# Mutating a minibinder against a putative pterin-4-alpha-carbinolamine dehydratase

The target was a putative pterin-4-alpha-carbinolamine dehydratase, with this sequence: MNTLNNQPCEACRADAPEVSEQEKESLFPQIPEWIQVEEDGVEKLQRHFSFRNFEQALAFTNQVGQLAEREGHHPAILTEYGKVTVTWWTHKINGLHRNDFICAAKTDTLLDQ

The site centred on a β-strand that mixed hydrophobic and acidic side chains, flanked by loops and a glutamate-rich helix.

The starting minibinder had 63 residues: QRRTRRYMYVDGTRYEYARRGDYIYAVSRAGEELVFEADDGEDDATTARRNLERYAAEKRRLR

Predicted complex (target, then binder):
Amino acid sequence: MNTLNNQPCEACRADAPEVSEQEKESLFPQIPEWIQVEEDGVEKLQRHFSFRNFEQALAFTNQVGQLAEREGHHPAILTEYGKVTVTWWTHKINGLHRNDFICAAKTDTLLDQ
Amino acid sequence: QRRTRRYMYVDGTRYEYARRGDYIYAVSRAGEELVFEADDGEDDATTARRNLERYAAEKRRLR
């Protein structure tokens, strides 16, 4: 059972450690469509979402934005014709926190309705 | 110059992967290199994951 999408985001202290490689082994199976990217030394979670047109892509973008506001944690969202790229990471630690995995899992549930 | 490195975790193993022409190269943390044909009809992450999952399943079967 995937339990990440049922958890609220936690408060993240500025000194919180990044998720460990061992933790990632249990977390990534719960968000199998997501990859890890590294940009300028910062690890992030990323997934591409495909849609028929820009209107549907924009609607999905707004759903992700609403999720971010509810969780108090915010991603980068890139909206293109027929495609939305969502990138989660935790700015204050410059890397990945458990909240990023929680929010990635919740982002996936937006597709299920 | 800015560059993005891409990784995925399959069966507990981390792979870095990249597209080079018609192929996707994946390298495990231990240095094992795998090469898959890219599929222009799907994104590289989907192609890499499918092939790495198949490879991981084959390894389990032979053990």
């Amino acid at each position: 059972m995937n339990t990440l999408n049922n958890q609220p985001c936690e408060a993240c202290r500025a000194d919180a450690p990044e998720v460990s490689e061992q933790e990632k082994e249990s977390l990534f199976p719960q968000i199998p469509e997501w990859i890890q990217v590294e940009e300028d030394g910062v690890e992030k979670l990323q997934r591409h979402f495909s849609f028929r047109n820009f209107e549907q892509a924009l609607a999905f973008t707004n759903q992700v934005g609403q999720l971010a506001e509810r969780e108090g944690h915010h991603p980068a969202i890139l909206t293109e014709y027929g495609k939305v790229t969502v990138t989660w990471w935790t700015h204050k630690i410059n890397g990945l926190h458990r909240n990023d995995f929680i929010c990635a899992a919740k982002t996936d549930t937006l597709l299920d309705q | 110059q800015r560059r993005t490195r891409r990784y995925m975790y399959v069966d507990g193993t981390r792979y870095e992967y990249a597209r080079r022409g018609d192929y996707i190269y994946a390298v495990s943390r231990a240095g094992e290199e795998l090469v898959f044909e890219a599929d222009d009809g799907e994104d590289d992450a989907t192609t890499a994951r499918r092939n790495l999952e198949r490879y991981a399943a084959e390894k389990r079967r032979l053990r």

Nothing here rests on measurement; structures and outcomes alike were computed.

In the starting model, the binder's first strand paired with the target strand, Arg5 and Tyr7 making backbone hydrogen bonds to target Glu38 and Gln36, respectively. Binder Tyr9 lay against the target helix, while binder Arg29 and Arg49 formed salt bridges to target Glu21 and Glu33. Each candidate was made from, and compared with, the best design up to that point, called the parent sequence.

## Candidate 1: Arg5Lys/Tyr7Met

Due to Arg5Lys/Tyr7Met, the predicted interaction was undermined. Both first-strand positions kept their backbone pairing, and methionine still lay against target Gln36, but the tyrosine's hydrogen bond to target Glu38 disappeared. Binder Thr4 also lost its hydrogen bond to target Glu39, and packing on target Ile35 and Asp40 thinned. A new salt bridge from binder Arg14 to target Glu21 apparently did not compensate.

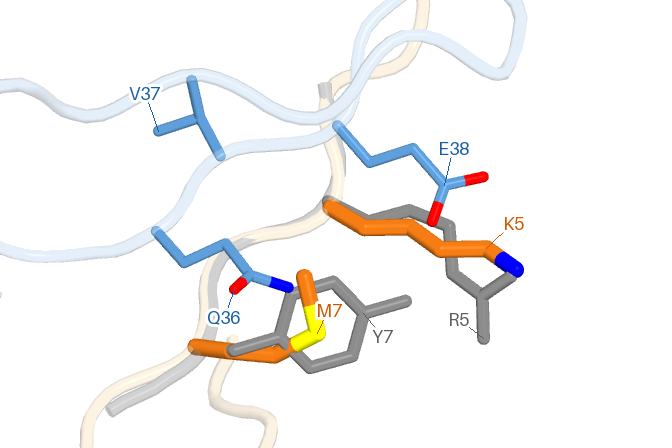
Arg5Lys/Tyr7Met beside target Gln36, Val37 and Glu38, with old side chains gray, new ones orange and target residues blue. In every panel, a dashed line is a polar contact in that particular model; some don't hold up in repeat predictions, and the text doesn't count them.

## Candidate 2: Tyr7Thr/Arg49His

When introduced into this binder, Tyr7Thr/Arg49His severely impaired predicted binding. No reliable pose emerged, so only the old contacts offered clues. Threonine probably covered target Gln36 poorly, and histidine in the binder's helix would lack the reach and dependable charge that arginine brought to target Glu33.

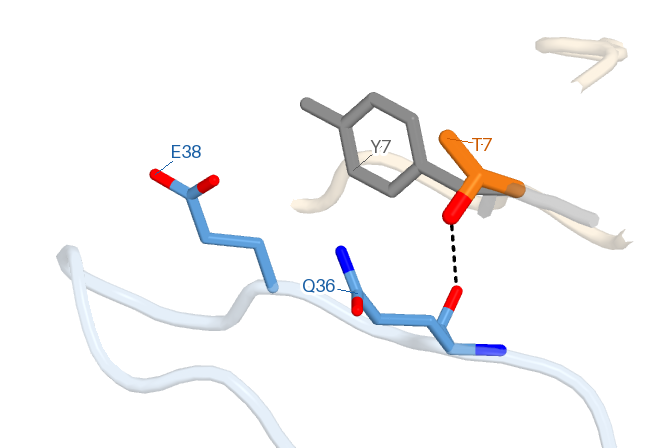
Tyr7Thr with target Gln36 and Glu38.

## Candidate 3: Arg2Pro/Arg3Asn/Thr4Arg

The modelled complex with the binder bearing Arg2Pro/Arg3Asn/Thr4Arg was likely looser than with the parent sequence. In the binder's N-terminal loop, Asn3 gained a backbone hydrogen bond to target Asp40, and Arg4 formed a salt bridge to target Glu39 and a hydrogen bond to target Gln46. However, position 2 let go of target Asp40 and position 4 of target Val37, and that packing may have mattered more.

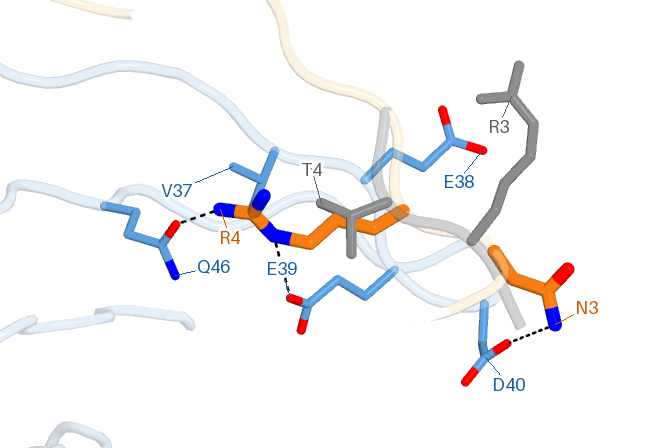
Arg3Asn/Thr4Arg with target Val37, Glu38, Glu39, Asp40 and Gln46.

## Candidate 4: Arg6Tyr/Tyr7Phe

In silico, the Arg6Tyr/Tyr7Phe variant's affinity improved over the parent sequence. Binder Arg6 had rested on target Ile35, whereas tyrosine covered both Ile35 and Val37, a plausible match of aromatic ring to aliphatic patch. Binder Phe7 kept the contacts with target Gln36 but had no hydroxyl for target Glu38, which now formed a salt bridge with binder Arg5. Both mutations were carried forward.

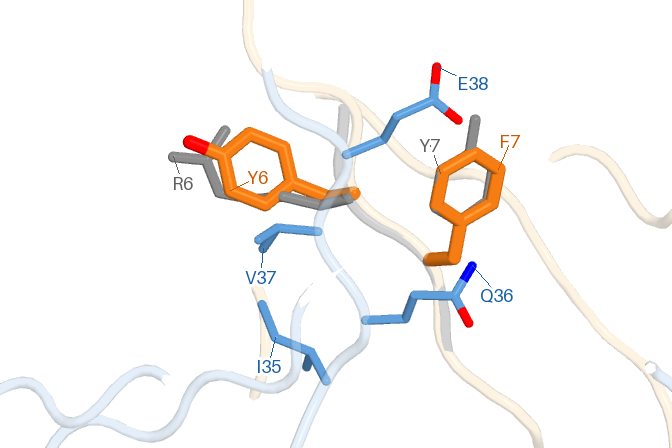
Arg6Tyr/Tyr7Phe along target Ile35, Gln36, Val37 and Glu38.

## Candidate 5: Arg2Trp/Arg3Tyr/Arg29Asn

The bottom line on Arg2Trp/Arg3Tyr/Arg29Asn was much poorer predicted binding. Binder Trp2 still touched target Asp40 but without a salt bridge, and binder Asn29 lost hold of target Glu21. Binder Tyr3 gained a backbone bond to that aspartate, and binder Arg14 paired with the glutamate. Even so, removing three loop arginines probably cost too much attraction to this acidic surface.

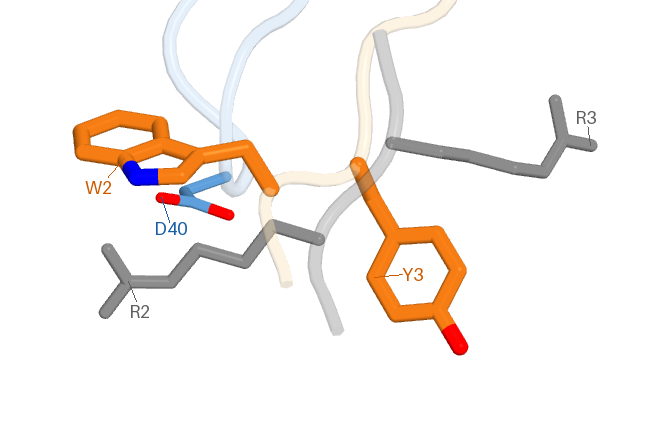
Arg2Trp/Arg3Tyr beside target Asp40.

## Candidate 6: Thr4Ser/Arg5Gln

The binder bearing Thr4Ser/Arg5Gln fell far short of the parent sequence in the predictions and could not be placed with confidence. Binder Thr4 had leaned on target Glu39, and binder Arg5 had paired with target Glu38 through backbone and charge. Losing a methyl group and a positive charge together may have loosened the start of the strand.

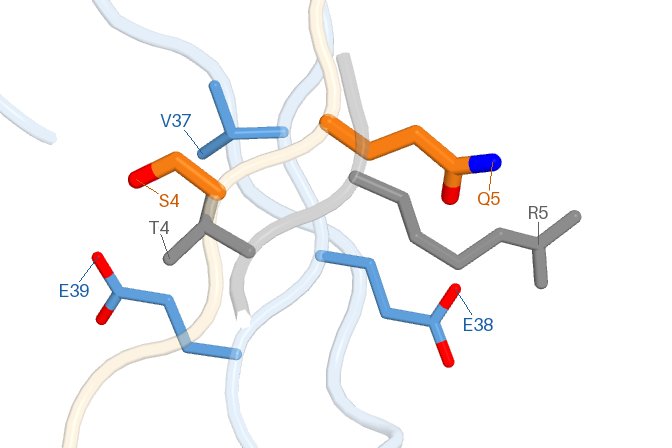
Thr4Ser/Arg5Gln with target Val37, Glu38 and Glu39.

## Candidate 7: Glu37Pro

Due to Glu37Pro, the computed interaction was reinforced. This position in the binder's fourth strand made no lasting contact with the target before or after, so the contacts did not explain the gain. Less negative charge or a stiffer local backbone might have contributed. The proline was kept.

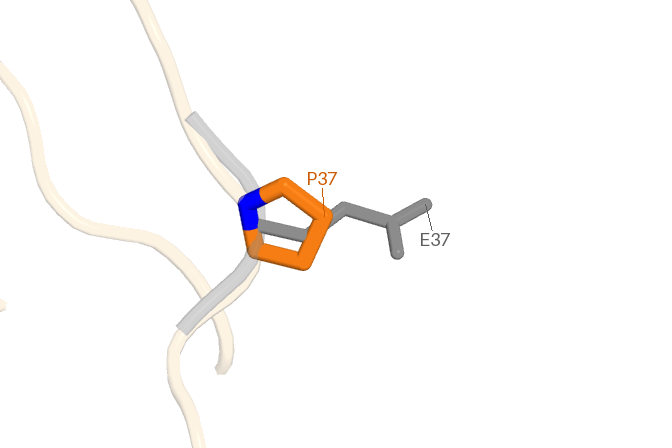
Glu37Pro in the binder, with no target residue near enough to draw.

## Candidate 8: Arg14Leu/Tyr17Asp/Asp43Asn

Once introduced, Arg14Leu/Tyr17Asp/Asp43Asn greatly impaired modelled binding, leaving no trustworthy pose. The original residues had only grazed target Glu21, Ile35 and His48, respectively, so direct contacts explained little. Aspartate is a poor strand former, and at position 17 it may have unsettled the binder's second strand.

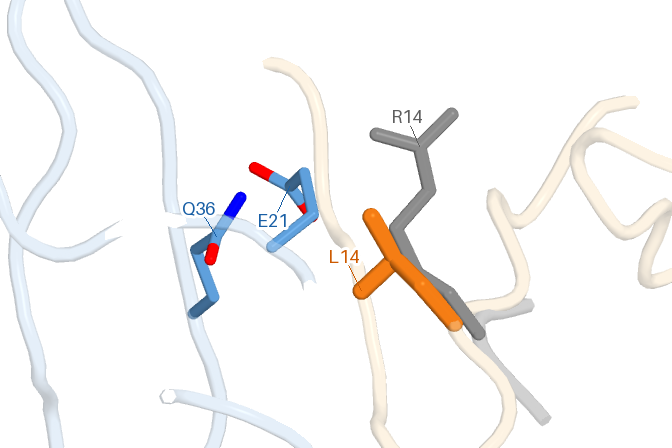
Arg14Leu with target Glu21 and Gln36.

## Candidate 9: Tyr6Ile/Phe7Tyr

The complex formed with the Tyr6Ile/Phe7Tyr binder was predicted to be looser than with the parent sequence. Binder Ile6 still covered target Ile35 and Val37. Binder Tyr7 regained its hydrogen bond to target Glu38, while binder Arg5 lost its packing and salt bridge there. This mirrored candidate 4 and suggested that hydroxyl and arginine competed for the carboxylate, although the isoleucine could also have contributed.

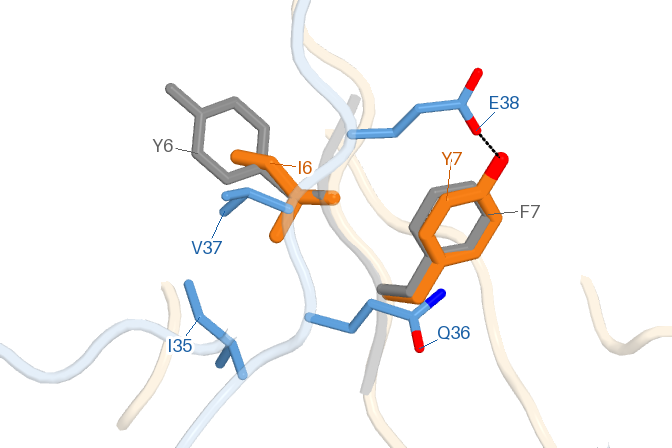
Tyr6Ile/Phe7Tyr along target Ile35, Gln36, Val37 and Glu38.

## Candidate 10: Val10Ile/Ser28Thr

In silico, affinity rose with Val10Ile/Ser28Thr. Neither position, in the binder's first and third strands, engaged the target steadily before or after, but binder Tyr9 gained packing against target Gln36. The slightly larger, β-branched side chains may have firmed up the sheet that presented this tyrosine. Both joined the parent sequence.

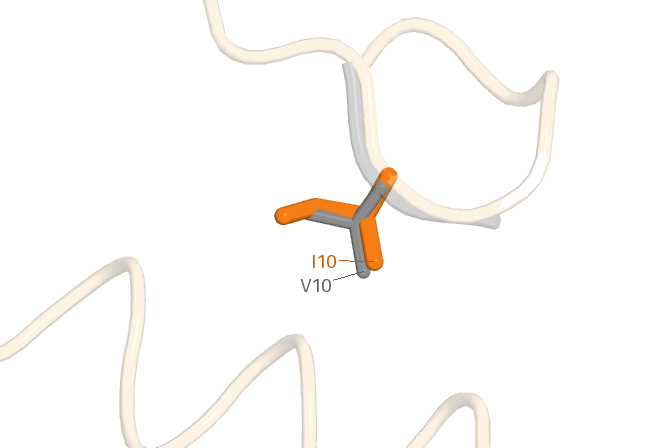
Val10Ile in the binder, with no target residue close enough to show.

## Candidate 11: Arg5Val

For Arg5Val, the bottom line was poorer predicted binding. Valine preserved the backbone hydrogen bond to target Glu38 but lost the side-chain packing and salt bridge. As a lone mutation, it showed that the arginine side chain mattered in the model, presumably through its length and charge.

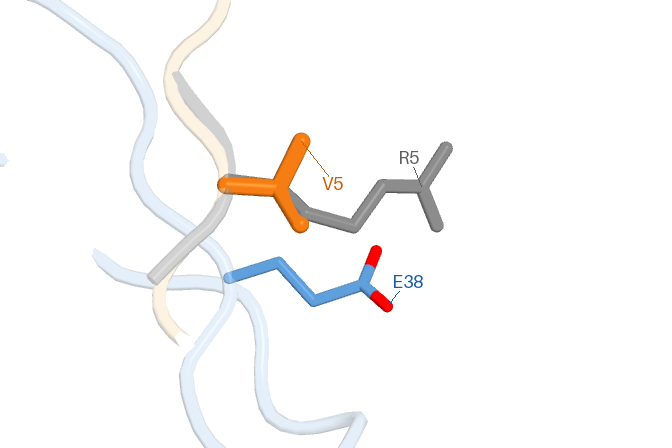
Arg5Val opposite target Glu38.

## Candidate 12: Asp22Ala/Leu34Val/Asp43Glu

The binder bearing Asp22Ala/Leu34Val/Asp43Glu outperformed the parent sequence in the calculations. In a binder loop, Asp43 had only brushed target His48; glutamate, a methylene longer, settled against it and formed a salt bridge with target Lys83. Binder positions 22 and 34 stayed out of steady contact. Extra reach was the likeliest explanation, though not an isolated one, and all three mutations were retained.

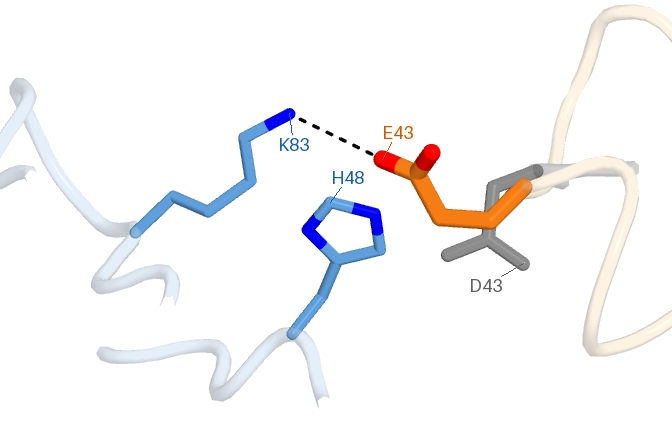
Asp43Glu with target His48 and Lys83.

## Candidate 13: Arg2Pro/Met8Leu/Glu53Thr

With Arg2Pro/Met8Leu/Glu53Thr, the predicted interaction was essentially undisturbed. Binder Leu8 sat more fully against target Ile35 than methionine had, binder Pro2 gave up a marginal contact with target Asp40, and position 53 in the binder's helix remained uninvolved. The effects were either small or offsetting, and the parent sequence stayed as it was.

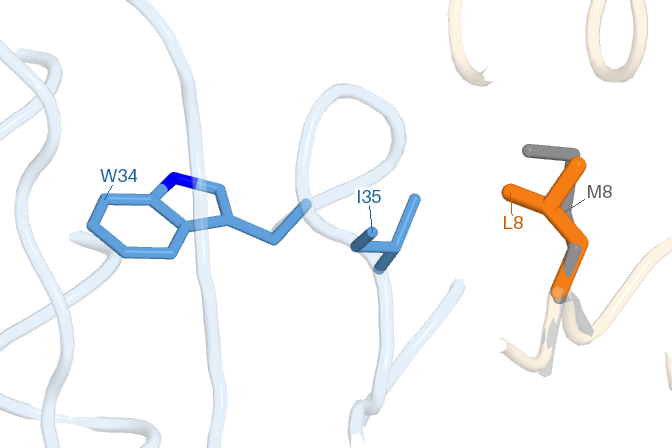
Met8Leu beside target Trp34 and Ile35.

## Candidate 14: Arg2Tyr/Tyr6Asn/Gly12Asn

When introduced into this binder, Arg2Tyr/Tyr6Asn/Gly12Asn sharply impaired predicted binding. Binder Asn6 reached target Ile35 but no longer Val37, and binder Arg49 lost its hydrogen bond to the backbone of target Pro32. Binder Tyr2 lay on target Asp40, while position 12 still only skimmed target Glu25. A small polar residue probably suited the aliphatic patch poorly, and replacing the loop glycine may have added strain.

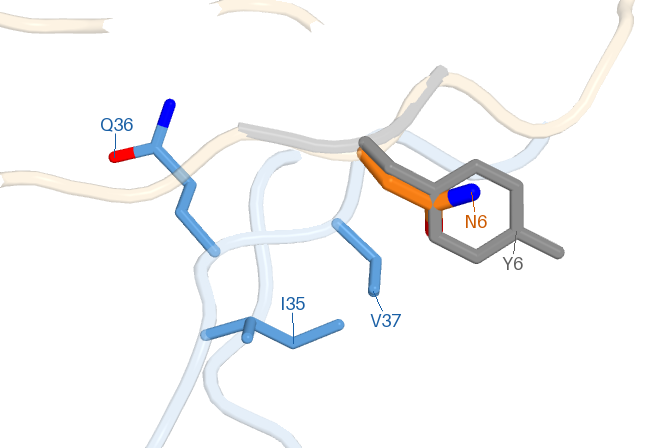
Tyr6Asn with target Ile35, Gln36 and Val37.

## Candidate 15: Arg5His

The modelled complex bearing Arg5His was likely looser than that of the parent sequence. Like valine, histidine kept only the backbone bond to target Glu38. Being shorter than arginine and mostly neutral, it apparently could replace neither the packing nor the salt bridge.

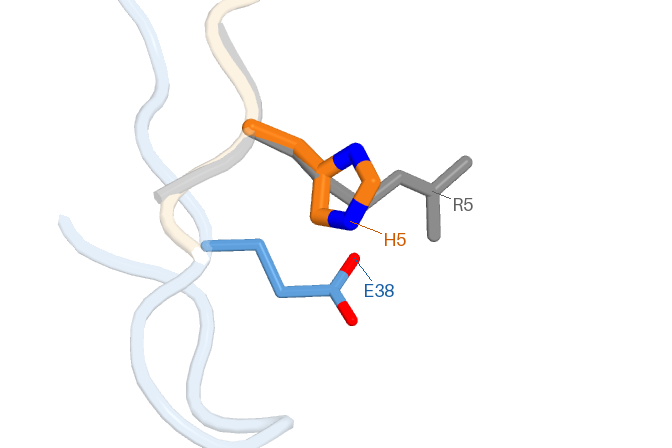
Arg5His opposite target Glu38.

## Candidate 16: Met8Lys/Gly41Arg/Glu53Thr

In silico, the Met8Lys/Gly41Arg/Glu53Thr variant's affinity improved over the parent sequence. Binder Met8 had hardly touched target Ile35, whereas lysine donated hydrogen bonds to the backbone of target Pro32 and Trp34. Binder Arg49 gained packing on target Pro32 and lost a bond to the backbone of target Glu33. Binder positions 41 and 53 made no steady contacts, but all three mutations raised the net charge, which may also have helped. All were carried forward.

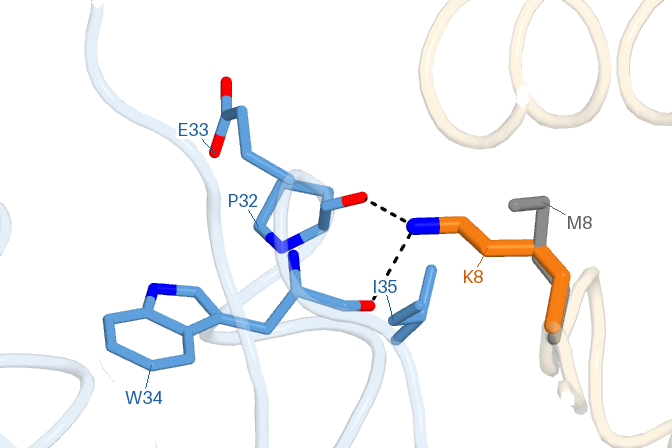
Met8Lys with target Pro32, Glu33, Trp34 and Ile35.

## Candidate 17: Arg2Pro/Lys8Ala

Arg2Pro/Lys8Ala came down to poorer predicted binding. Alanine abolished the hydrogen bonds to target Pro32 and Trp34, and proline retained only a glancing contact with target Asp40. Because Arg2Pro had been tolerated within candidate 13, the missing lysine was the stronger suspect.

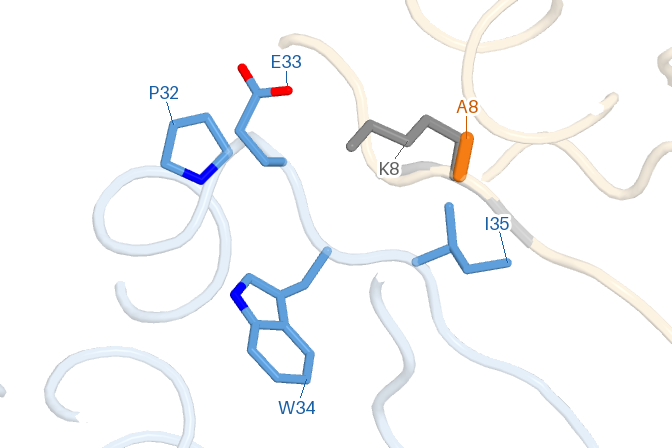
Lys8Ala with target Pro32, Glu33, Trp34 and Ile35.

## Candidate 18: Tyr6Glu/Tyr9Glu/Arg49His

The binder bearing Tyr6Glu/Tyr9Glu/Arg49His was predicted to underperform the parent sequence by a wide margin, and its placement was uncertain. Binder Tyr6 had covered target Val37, binder Tyr9 had rested on the target helix, and binder Arg49 had gripped target Pro32 and Glu33. The mutations probably weakened all these anchors while bringing negative charge toward an acidic site.

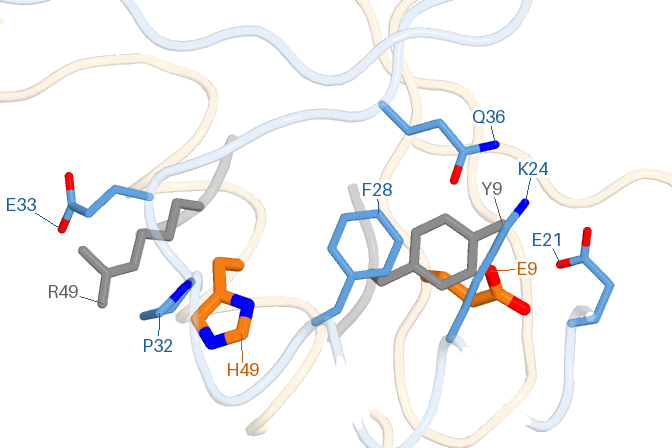
Tyr9Glu/Arg49His with target Glu21, Lys24, Phe28, Pro32, Glu33 and Gln36.

## Candidate 19: Tyr9Glu/Glu43Asp

Due to Tyr9Glu/Glu43Asp, the computed interaction was badly undermined, with no dependable pose. Binder Tyr9 had hydrogen-bonded to target Glu21 and nestled against target Lys24, Phe28 and Gln36. Glutamate would lack that ring and probably repel target Glu21 and Glu25. Shortening binder Glu43 presumably also forfeited the salt bridge to target Lys83.

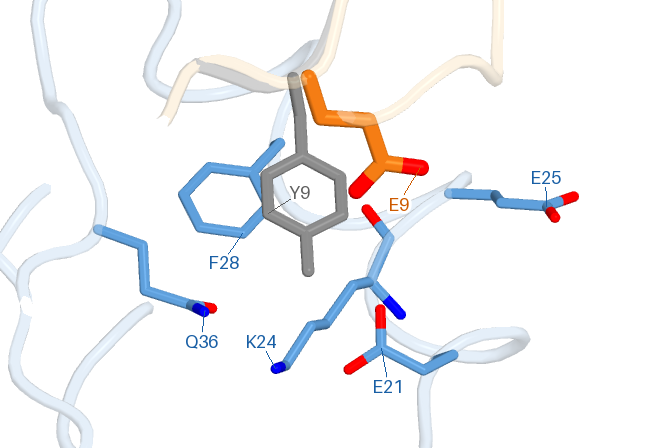
Tyr9Glu, laid onto the parent sequence's pose, with target Glu21, Lys24, Glu25, Phe28 and Gln36.

## The final design

Candidate 16 was the best overall, with a confidently modelled interface and predicted binding far better than at the start. It carried Arg6Tyr/Tyr7Phe, Glu37Pro, Val10Ile/Ser28Thr, Asp22Ala/Leu34Val/Asp43Glu and Met8Lys/Gly41Arg/Glu53Thr.

Its sequence was: QRRTRYFKYIDGTRYEYARRGAYIYAVTRAGEEVVFPADDREEDATTARRNLTRYAAEKRRLR

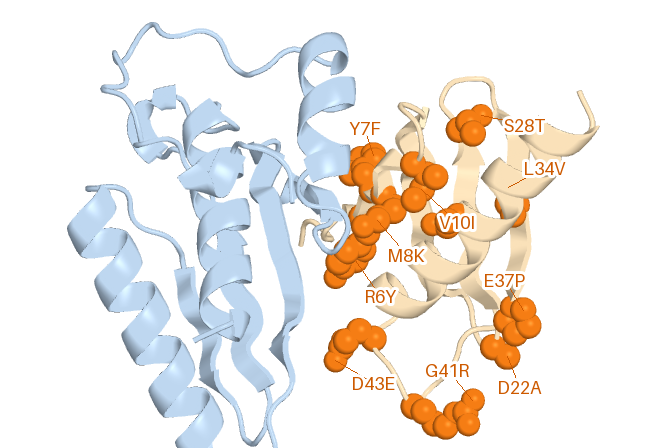
The final complex, with the target pale blue, the binder pale orange and side chains that differ from the start as orange spheres.

## What this target wants from a binder

The predictions favored a binder strand paired with the backbone of target Gln36 and Glu38, with binder positions 5 to 9 carrying the core of the interface. Position 5 did best as arginine, reaching target Glu38. Position 6 suited tyrosine over target Val37, and position 7 suited phenylalanine, which lay on target Gln36 and seemed to leave Glu38 free for the arginine. The preferred design had lysine at position 8 for the backbone of target Pro32 and Trp34, and tyrosine at position 9, its ring against target Lys24 and Phe28 and its hydroxyl toward Glu21.

Around that strand, the models favored long, complementary charged side chains: binder Arg29 for target Glu21, binder Arg49 for target Glu33, and binder Glu43 for target His48 and Lys83. Mutations away from the interface also helped, possibly through sheet stability or net charge.

The predictions disfavored replacing binder Arg5, stripping several arginines at once, or putting small polar or acidic residues in place of the aromatics at binder positions 6, 7 and 9. Among the interface positions, only Arg5 was tested alone, so the other preferences were inferred from combined mutations.